Editing a nanobody against a carrier domain-containing protein

The target is a carrier domain-containing protein from Alteromonadaceae, and the sequence shown may be a single domain of it.

Target sequence: MSMRETLLSIIEQSFEELNDTREPGNLLSFHPEVALYGANSSLDSVDLVNLLLAIEERIEDELDISFTIANEKALSQKNSPFKTVKSLCDYLQIELAK

The binder is a nanobody of 123 residues.

Starting sequence: QVQLVETGGGLVQAGGSLRLSCAASGSLLNVENMGWFRQAPGKEREFVATIKWSDGSPYYADSVKGRFTISRDNGKNMVYLQMHSLKPEDTAIYYCAAIDVFYDRDFQLLVYWGQGTQVTVSS

Modelled complex:
């Protein structure tokens, strides 16, 4: 599996983890163009923080990389990578290749 | 910048109570939520409770509903977590968090974390 395919799988499984706590009529849909926040998103800011923490955990578990997404420095970047699943995946791919 | 300082942690017997306080300094203009997360040894940081800064609406993790109460004092930039019926599994470092959201041209999420306060619940 490519790194990108692995990262998309990690993000998808993190969505599934969030869905374990949501009502059946309010499940989050996963695909690369899903908005992570904003007018077209069903995630509020707390949901997004929880998603990012779940992704961090899975990156450490599956890739053995200790990487923090939900920190002051990463989250304060001007053109935020959290517009969509795709932009988040693009961001992670770049940061983990460093 | 937002700076967060937690107080009120300590050692308590199971069934006991503690009240955590979080003092925020700096600008809260763009803060959407403030709240509490916790991290037990060997576990991931997890959500406990949050309060929406605009209207005071609280939200709780299922594991703490009915036992914990989050509240705020906007005049003093304070957030409180009143904990009752404490259990050994509540043992963790409790972090205050402020979640800023910037809607300028693009969405930007900024999370400020405090340094944490230890809560230890003995059996």
């Amino acid at each position: 599996m490519s790194m990108r395919e692995t990262l998309l799988s990690i993000i998808e499984q993190s969505f599934e983890e969030l869905n374990d706590t949501r009502e059946p009529g309010n499940l989050l849909s996963f695909h690369p163009e899903v908005a992570l926040y904003g007018a077209n998103s069903s995630l509020d800011s707390v949901d997004l923080v929880n998603l990012l923490l779940a992704i961090e955990e899975r990156i450490e578990d599956e890739l053995d990389i200790s990487f923090t997404i939900a920190n002051e420095k990463a989250l304060s970047q001007k053109n935020s990578p959290f517009k969509t699943v795709k932009s988040l995946c693009d961001y992670l791919q770049i940061e983990l290749a460093k | 910048q937002v700076q967060l300082v937690e107080t009120g942690g300590g050692l308590v017997q199971a069934g006991g109570s503690l009240r955590l306080s979080c003092a925020a300094s700096g600008s809260l203009l763009n803060v959407e939520n403030m709240g509490w997360f916790r991290q037990a040894p060997g576990k991931e940081r997890e959500f406990v409770a949050t309060i929406k800064w605009s209207d005071g609406s609280p939200y709780y993790a299922d594991s703490v509903k009915g036992r914990f109460t989050i509240s705020r004092d906007n005049g003093k930039n304070m957030v409180y977590l009143q904990m009752h019926s404490l259990k050994p599994e509540d043992t963790a470092i409790y972090y205050c968090a402020a979640i800023d959201v910037f809607y300028d041209r693009d969405f930007q999420l900024l999370v400020y974390w405090g340094q944490g306060t230890q809560v230890t619940v003995s059996s």

Both chains are numbered sequentially, without antibody numbering. The target's site combines a largely hydrophobic helical surface (V46, L48, V49, L53, L75) with loop residues such as Y37 and F82, and polar groups including S45, E72 and K83. The nanobody meets it mainly with CDR3, helped by CDR1 and the framework.

Every structure and effect described here is computed, not measured. Each variant is made from the running best, initially the starting design, and compared with it. Edited positions always belong to the binder.

1. The first variant changes Y to R at position 103 and L to S at position 110, both in CDR3. Y103 packs against and hydrogen-bonds to target Y37, while L110 rests on target E72 and S76. Predicted binding is weaker, and the binder has no reliable placement. Losing an aromatic ring and a nonpolar side chain may remove too much packing.

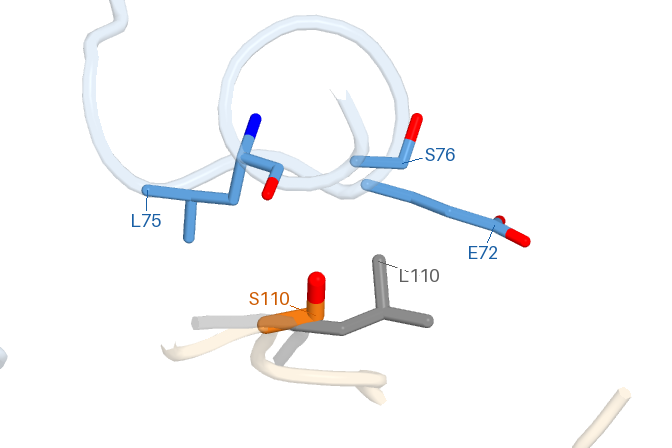
L to S at position 110, overlaid on the starting pose near target E72, L75 and S76, with old side chains gray, new ones orange and target residues blue. These views use one predicted model apiece and draw its polar contacts as dashes; the description keeps to bonds found in a majority of the models.

2. Next come E to R at position 32, in CDR1, and Y to L at position 103. Both original residues hydrogen-bond to target Y37, and E32 also to target S45. Predicted binding is reduced, with the pose uncertain. Neither new side chain can accept a hydrogen bond, which may matter beside these target hydroxyls.

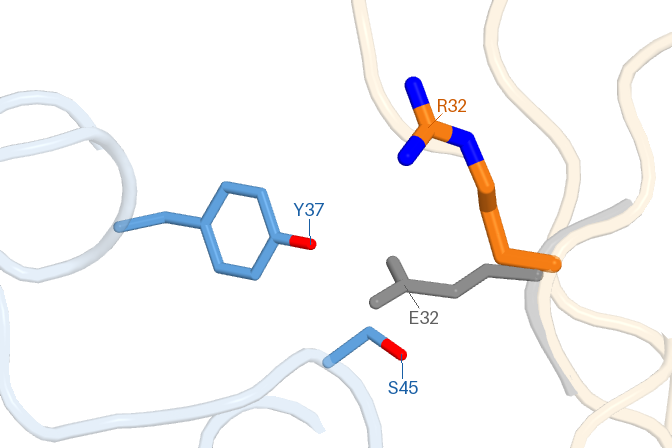
E to R at position 32, overlaid on the starting pose near target Y37 and S45.

3. Two CDR3 neighbors change, L to V at position 109 and L to F at position 110. L109 touches target L48 and L75, and L110 touches target E72 and S76. The variant has weaker predicted binding and no dependable pose. Both positions stay hydrophobic, so shape may be the difficulty.

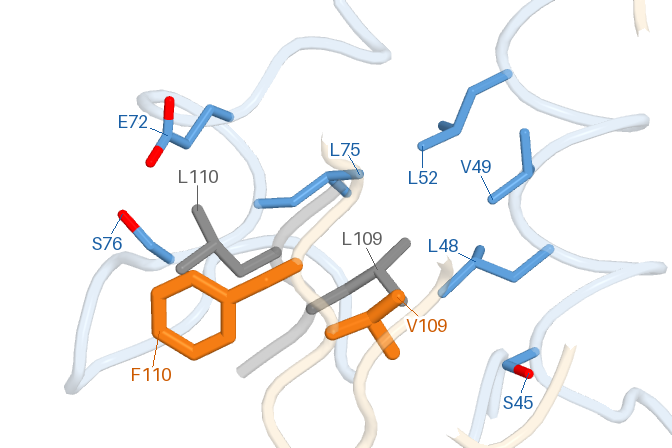
L to V at position 109 and L to F at 110, near target L48, E72 and L75.

4. In CDR3, V to I at position 101 accompanies L to N at position 109. V101 lies against target Y37, and L109 against target L48 and L75. Predicted binding is reduced and the placement is unclear. A polar amide probably suits two target leucines poorly, though the larger isoleucine could also contribute.

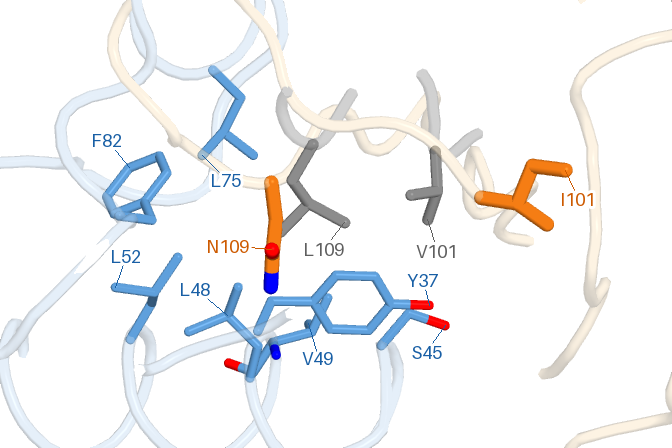
V to I at position 101 and L to N at 109, overlaid on the starting pose near target Y37, L48 and L75.

5. The edits are V to N at position 101 and Y to N at position 112, CDR3 residues that pack on target Y37 and E72 respectively. Predicted binding is weaker, without a trustworthy pose. Small polar amides plausibly offer too little nonpolar surface.

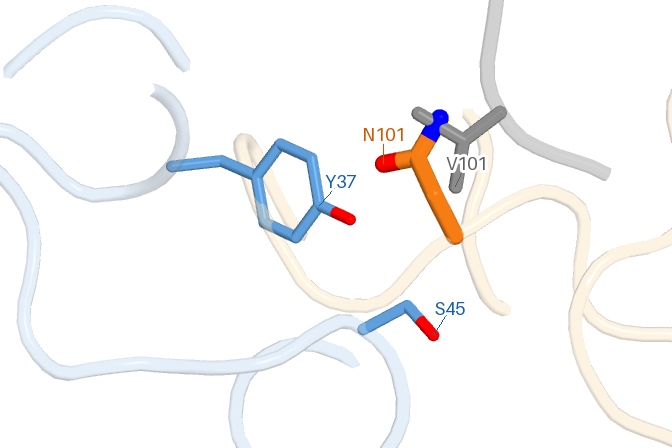
V to N at position 101, overlaid on the starting pose near target Y37 and S45.

6. This variant combines V to E at position 101, beside target Y37, with L to I at position 109, against target L48 and L75. Predicted binding is reduced, and no firm pose emerges. Burying a carboxylate may be costly, and isoleucine's branch near the backbone may fit differently.

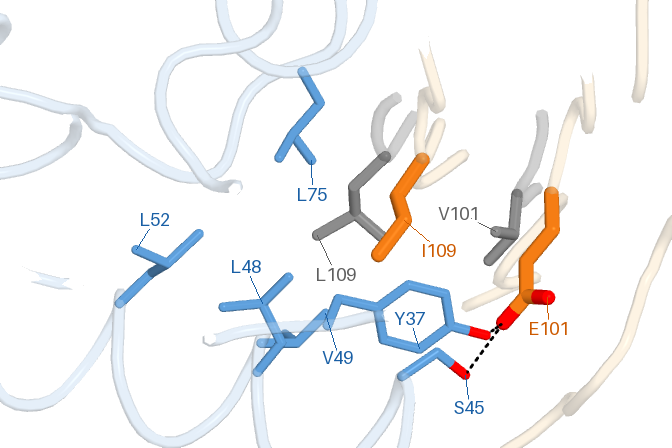
V to E at position 101 and L to I at 109, near target Y37, L48 and L75.

7. Here D to I at position 106, in CDR3, joins Y to R at position 112. D106 forms a salt bridge with target K83, and Y112 packs on target E72. The result is weaker predicted binding and an unresolved placement. Isoleucine cannot pair with lysine's charge, one possible cause.

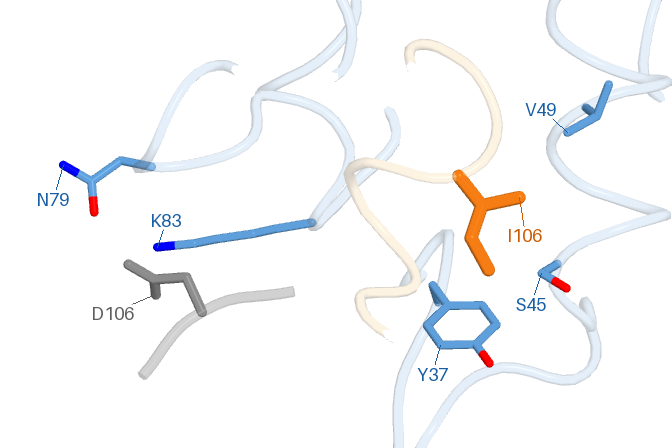
D to I at position 106, overlaid on the starting pose near target N79 and K83.

8. The edits are N to Y at position 33, in CDR1, and L to W at position 110. N33 hydrogen-bonds to target S45 and touches V46, while L110 meets target E72 and S76. Predicted binding is reduced, leaving the pose in doubt. Two bulky side chains may crowd the interface.

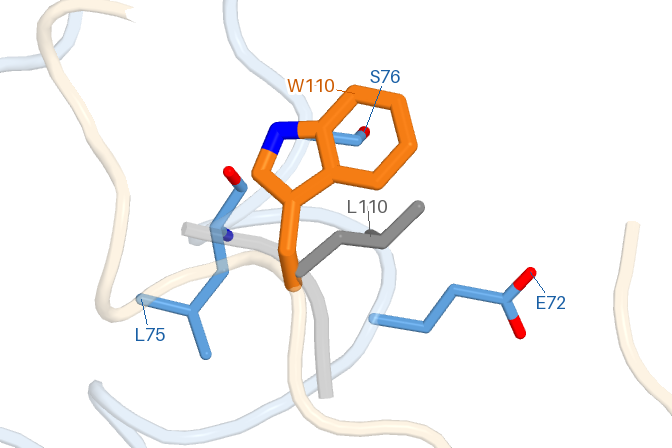
L to W at position 110, overlaid on the starting pose near target E72, L75 and S76.

9. I to L at position 99, in CDR3, comes with D to E at position 106. I99 sits on target S45, V46 and V49, and D106 pairs with target K83. Predicted binding is weaker, with no reliable pose. Since the chemistry is preserved, branching or reach may matter.

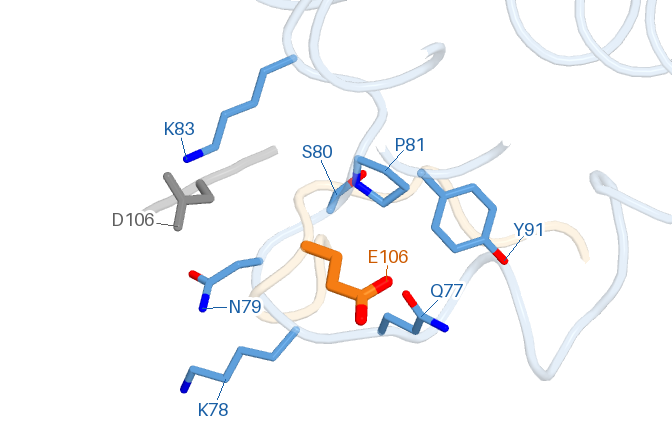
D to E at position 106, overlaid on the starting pose near target S80 and K83.

10. V to P at position 101 is paired with D to N at position 106, replacing residues that contact target Y37 and K83 respectively. Predicted binding is reduced and the placement uncertain. Proline may distort the loop, and asparagine lacks the charge for a salt bridge.

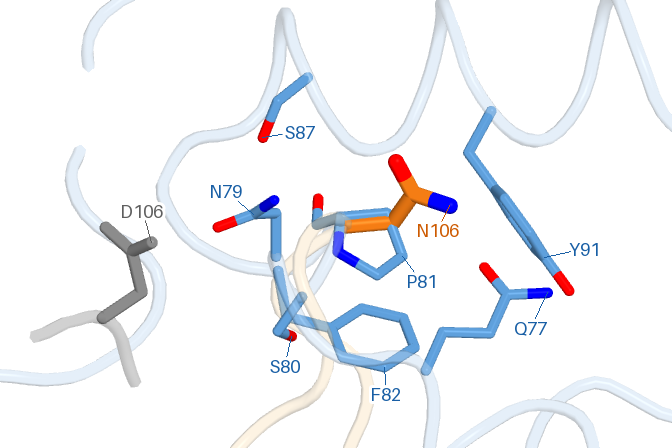
D to N at position 106, overlaid on the starting pose near target N79, S80 and F82.

11. The edits are V to H at position 101 and Y to F at position 103. Both original residues pack on target Y37, and Y103 also hydrogen-bonds to it. Predicted binding is weaker and the pose unsettled. Histidine's bulk or the missing hydroxyl could be responsible. The starting design is still the running best.

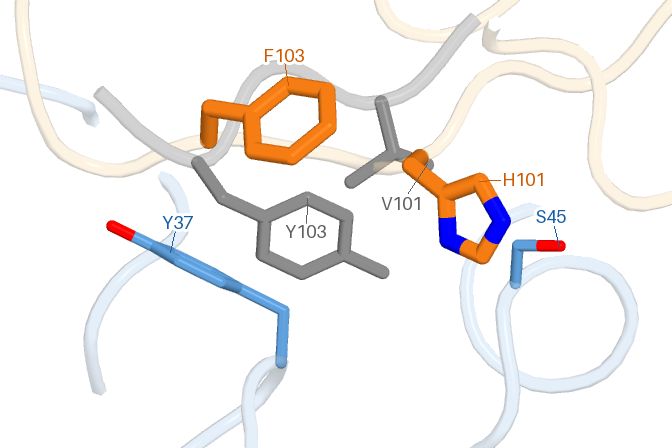
V to H at position 101 and Y to F at 103, near target Y37 and S45.

12. This variant has N to H at position 33 and D to V at position 100. N33 contacts target S45 and V46, while D100, in CDR3, has no consistent target contact. Predicted binding is greatly improved, and both edits are carried forward. H33 touches only target V46, and V100 makes no consistent contact either. Elsewhere, binder R45 now packs on target L53 and binder F102 on target L75, while binder T50 leaves target V46. Removing a charge may help CDR3 settle, but the edited residues' own contacts do not explain the gain.

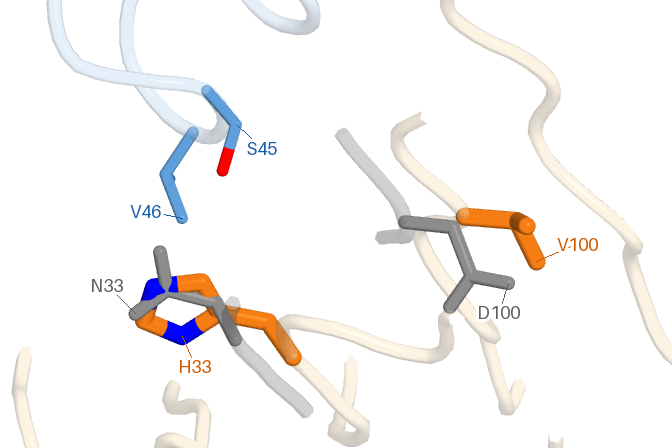
N to H at position 33 and D to V at 100, with target S45 and V46.

13. Within CDR3, Q to R at position 108 accompanies L to G at position 110. In the running best, Q108 packs on target L75 and S80, and L110 on target N71 and E72. Predicted binding is stronger, making this the running best. R108 hydrogen-bonds to the backbone of target L75, while G110 only grazes the surface. Binder V100 reaches target L75 and binder D106 regains its salt bridge to target K83, although binder V111 and W113 each lose a contact. Glycine may let the loop seat differently, but neither edit is tested alone.

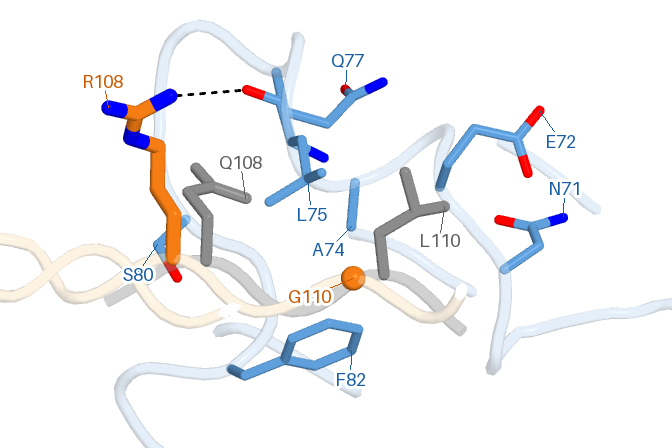
Q to R at position 108 and L to G at 110, near target N71, E72, L75 and S80.

14. The edits are F to L at position 102, in CDR3, and G to L at position 110. F102 packs on target L75, and G110 brushes target N71, E72 and L75. Predicted binding is reduced, so both edits are dropped. L102 still touches target L75 and L110 packs against all three residues, but binder V100 loses target L75 and binder L109 loses target S45. The bulk at 110 may displace the loop, or the ring at 102 may be missed.

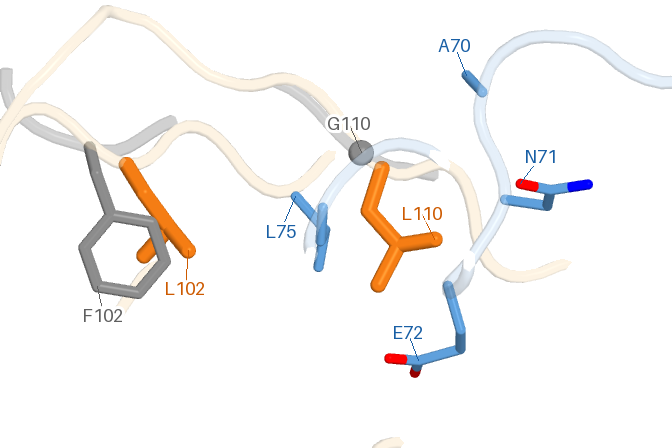
F to L at position 102 and G to L at 110, near target N71, E72 and L75.

15. F to L at position 107, in CDR3, is combined with Y to R at position 112. F107 packs on target Y37, L48 and F82 and makes a backbone hydrogen bond to S80, while Y112 covers target E72 and L75. Predicted binding is much weaker, and the running best stands. L107 keeps only target Y37 and the S80 bond. R112 gains a salt bridge to target E72 but gives up L75, and binder V111 loses a backbone hydrogen bond to target N71. The new charge pair apparently cannot offset the loss of two aromatic rings.

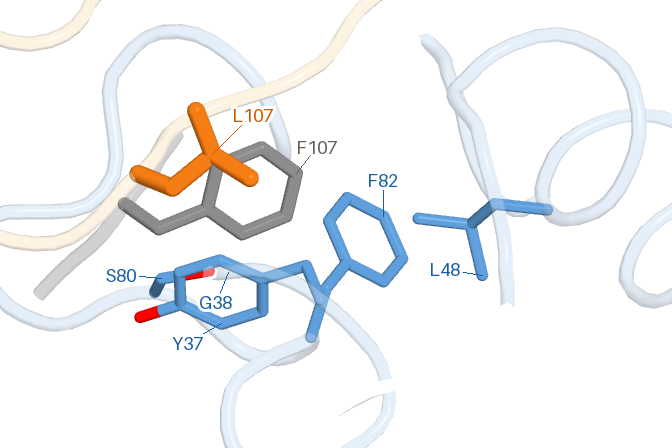
F to L at position 107, near target Y37, L48, S80 and F82.

16. Next are E to D at position 32 and F to Y at position 107. E32 hydrogen-bonds to target Y37 and S45, and F107 contacts target Y37, L48, S80 and F82. Predicted binding is improved, and both edits are kept. D32 bonds only to target S45, while Y107 lies along target Y37, G38 and A39. Binder L109 gains target Y37, and binder Y103 loses its hydrogen bond to it. The hydroxyl may favor a new place for the ring, though the shorter acid could share the credit.

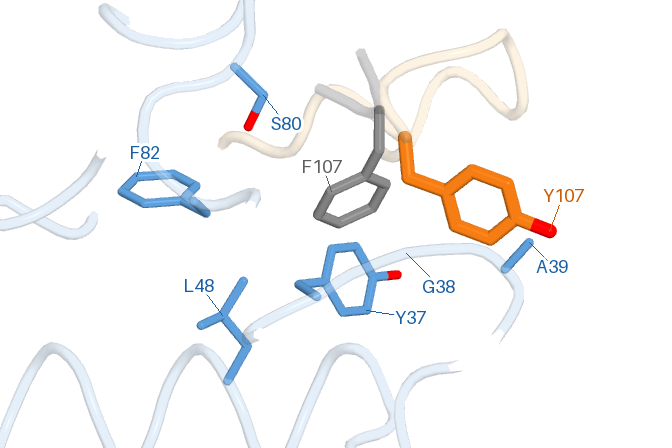
F to Y at position 107, near target Y37, G38, A39, L48 and F82.

17. The edits are R to Y at position 105 and R to Q at position 108, both in CDR3. R105 has no lasting target contact, and R108 hydrogen-bonds to the backbone of target L75. Predicted binding is essentially unchanged, so the running best is retained. Y105 also stays clear of the target. Q108 packs on target L75 and bonds to the backbones of A74 and Q77, while binder V100 loses target L75. Either long hydrogen-bond donor seems workable at 108.

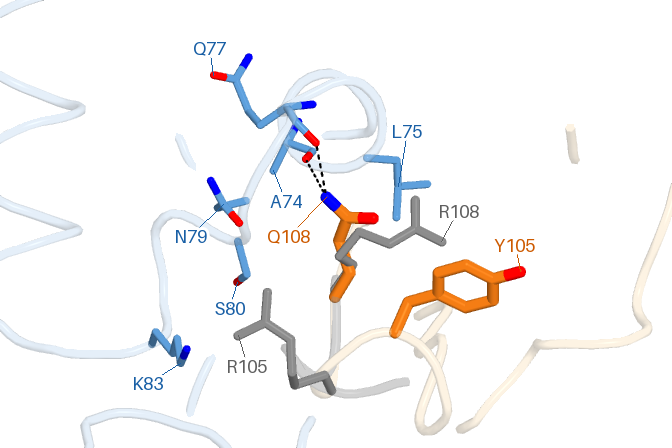
R to Y at position 105 and R to Q at 108, near target A74, L75 and Q77.

The best design overall is variant 16, carrying D32, H33, V100, Y107, R108 and G110. Its predicted binding is much stronger than the starting design's, and its interface is modelled with confidence.

Final sequence: QVQLVETGGGLVQAGGSLRLSCAASGSLLNVDHMGWFRQAPGKEREFVATIKWSDGSPYYADSVKGRFTISRDNGKNMVYLQMHSLKPEDTAIYYCAAIVVFYDRDYRLGVYWGQGTQVTVSS

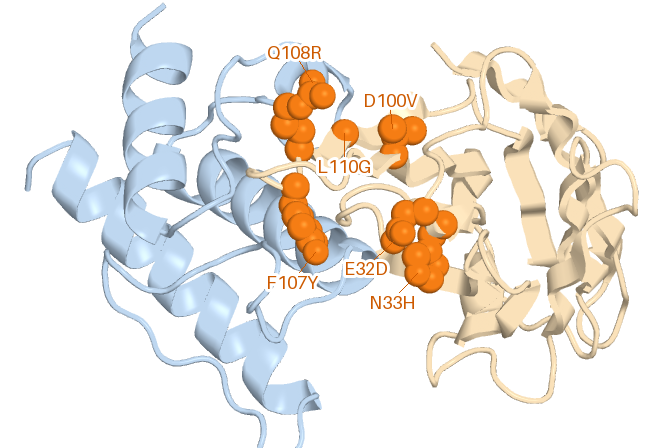
The final complex, with the target pale blue, the binder pale orange and side chains that differ from the start as orange spheres.

The predictions favor hydrophobic cover for this target's nonpolar surface. Binder H33, F37, R45, F47, I99 and V111 cover target V46, V49 and L53, while binder V100, F102 and Y112 gather around target L75. Binder V101, Y107 and L109 meet target Y37, with L109 also reaching L48 and F82. Polar anchors complete the interface: binder D32 to target S45, binder D106 to target K83, and binder R108, V111 and W113 to the target backbone.

The favored binder has aromatic rings at 102, 107 and 112, valine at 100 and 101, leucine at 109, short acids at 32 and 106, histidine at 33, a long donor at 108 and glycine at 110. The predictions discourage bulk at 110, trading the ring at 112 for a charge, and even conservative swaps at 99, 101, 106 or 109. Because every variant carries two edits, these preferences remain inferences from pairs.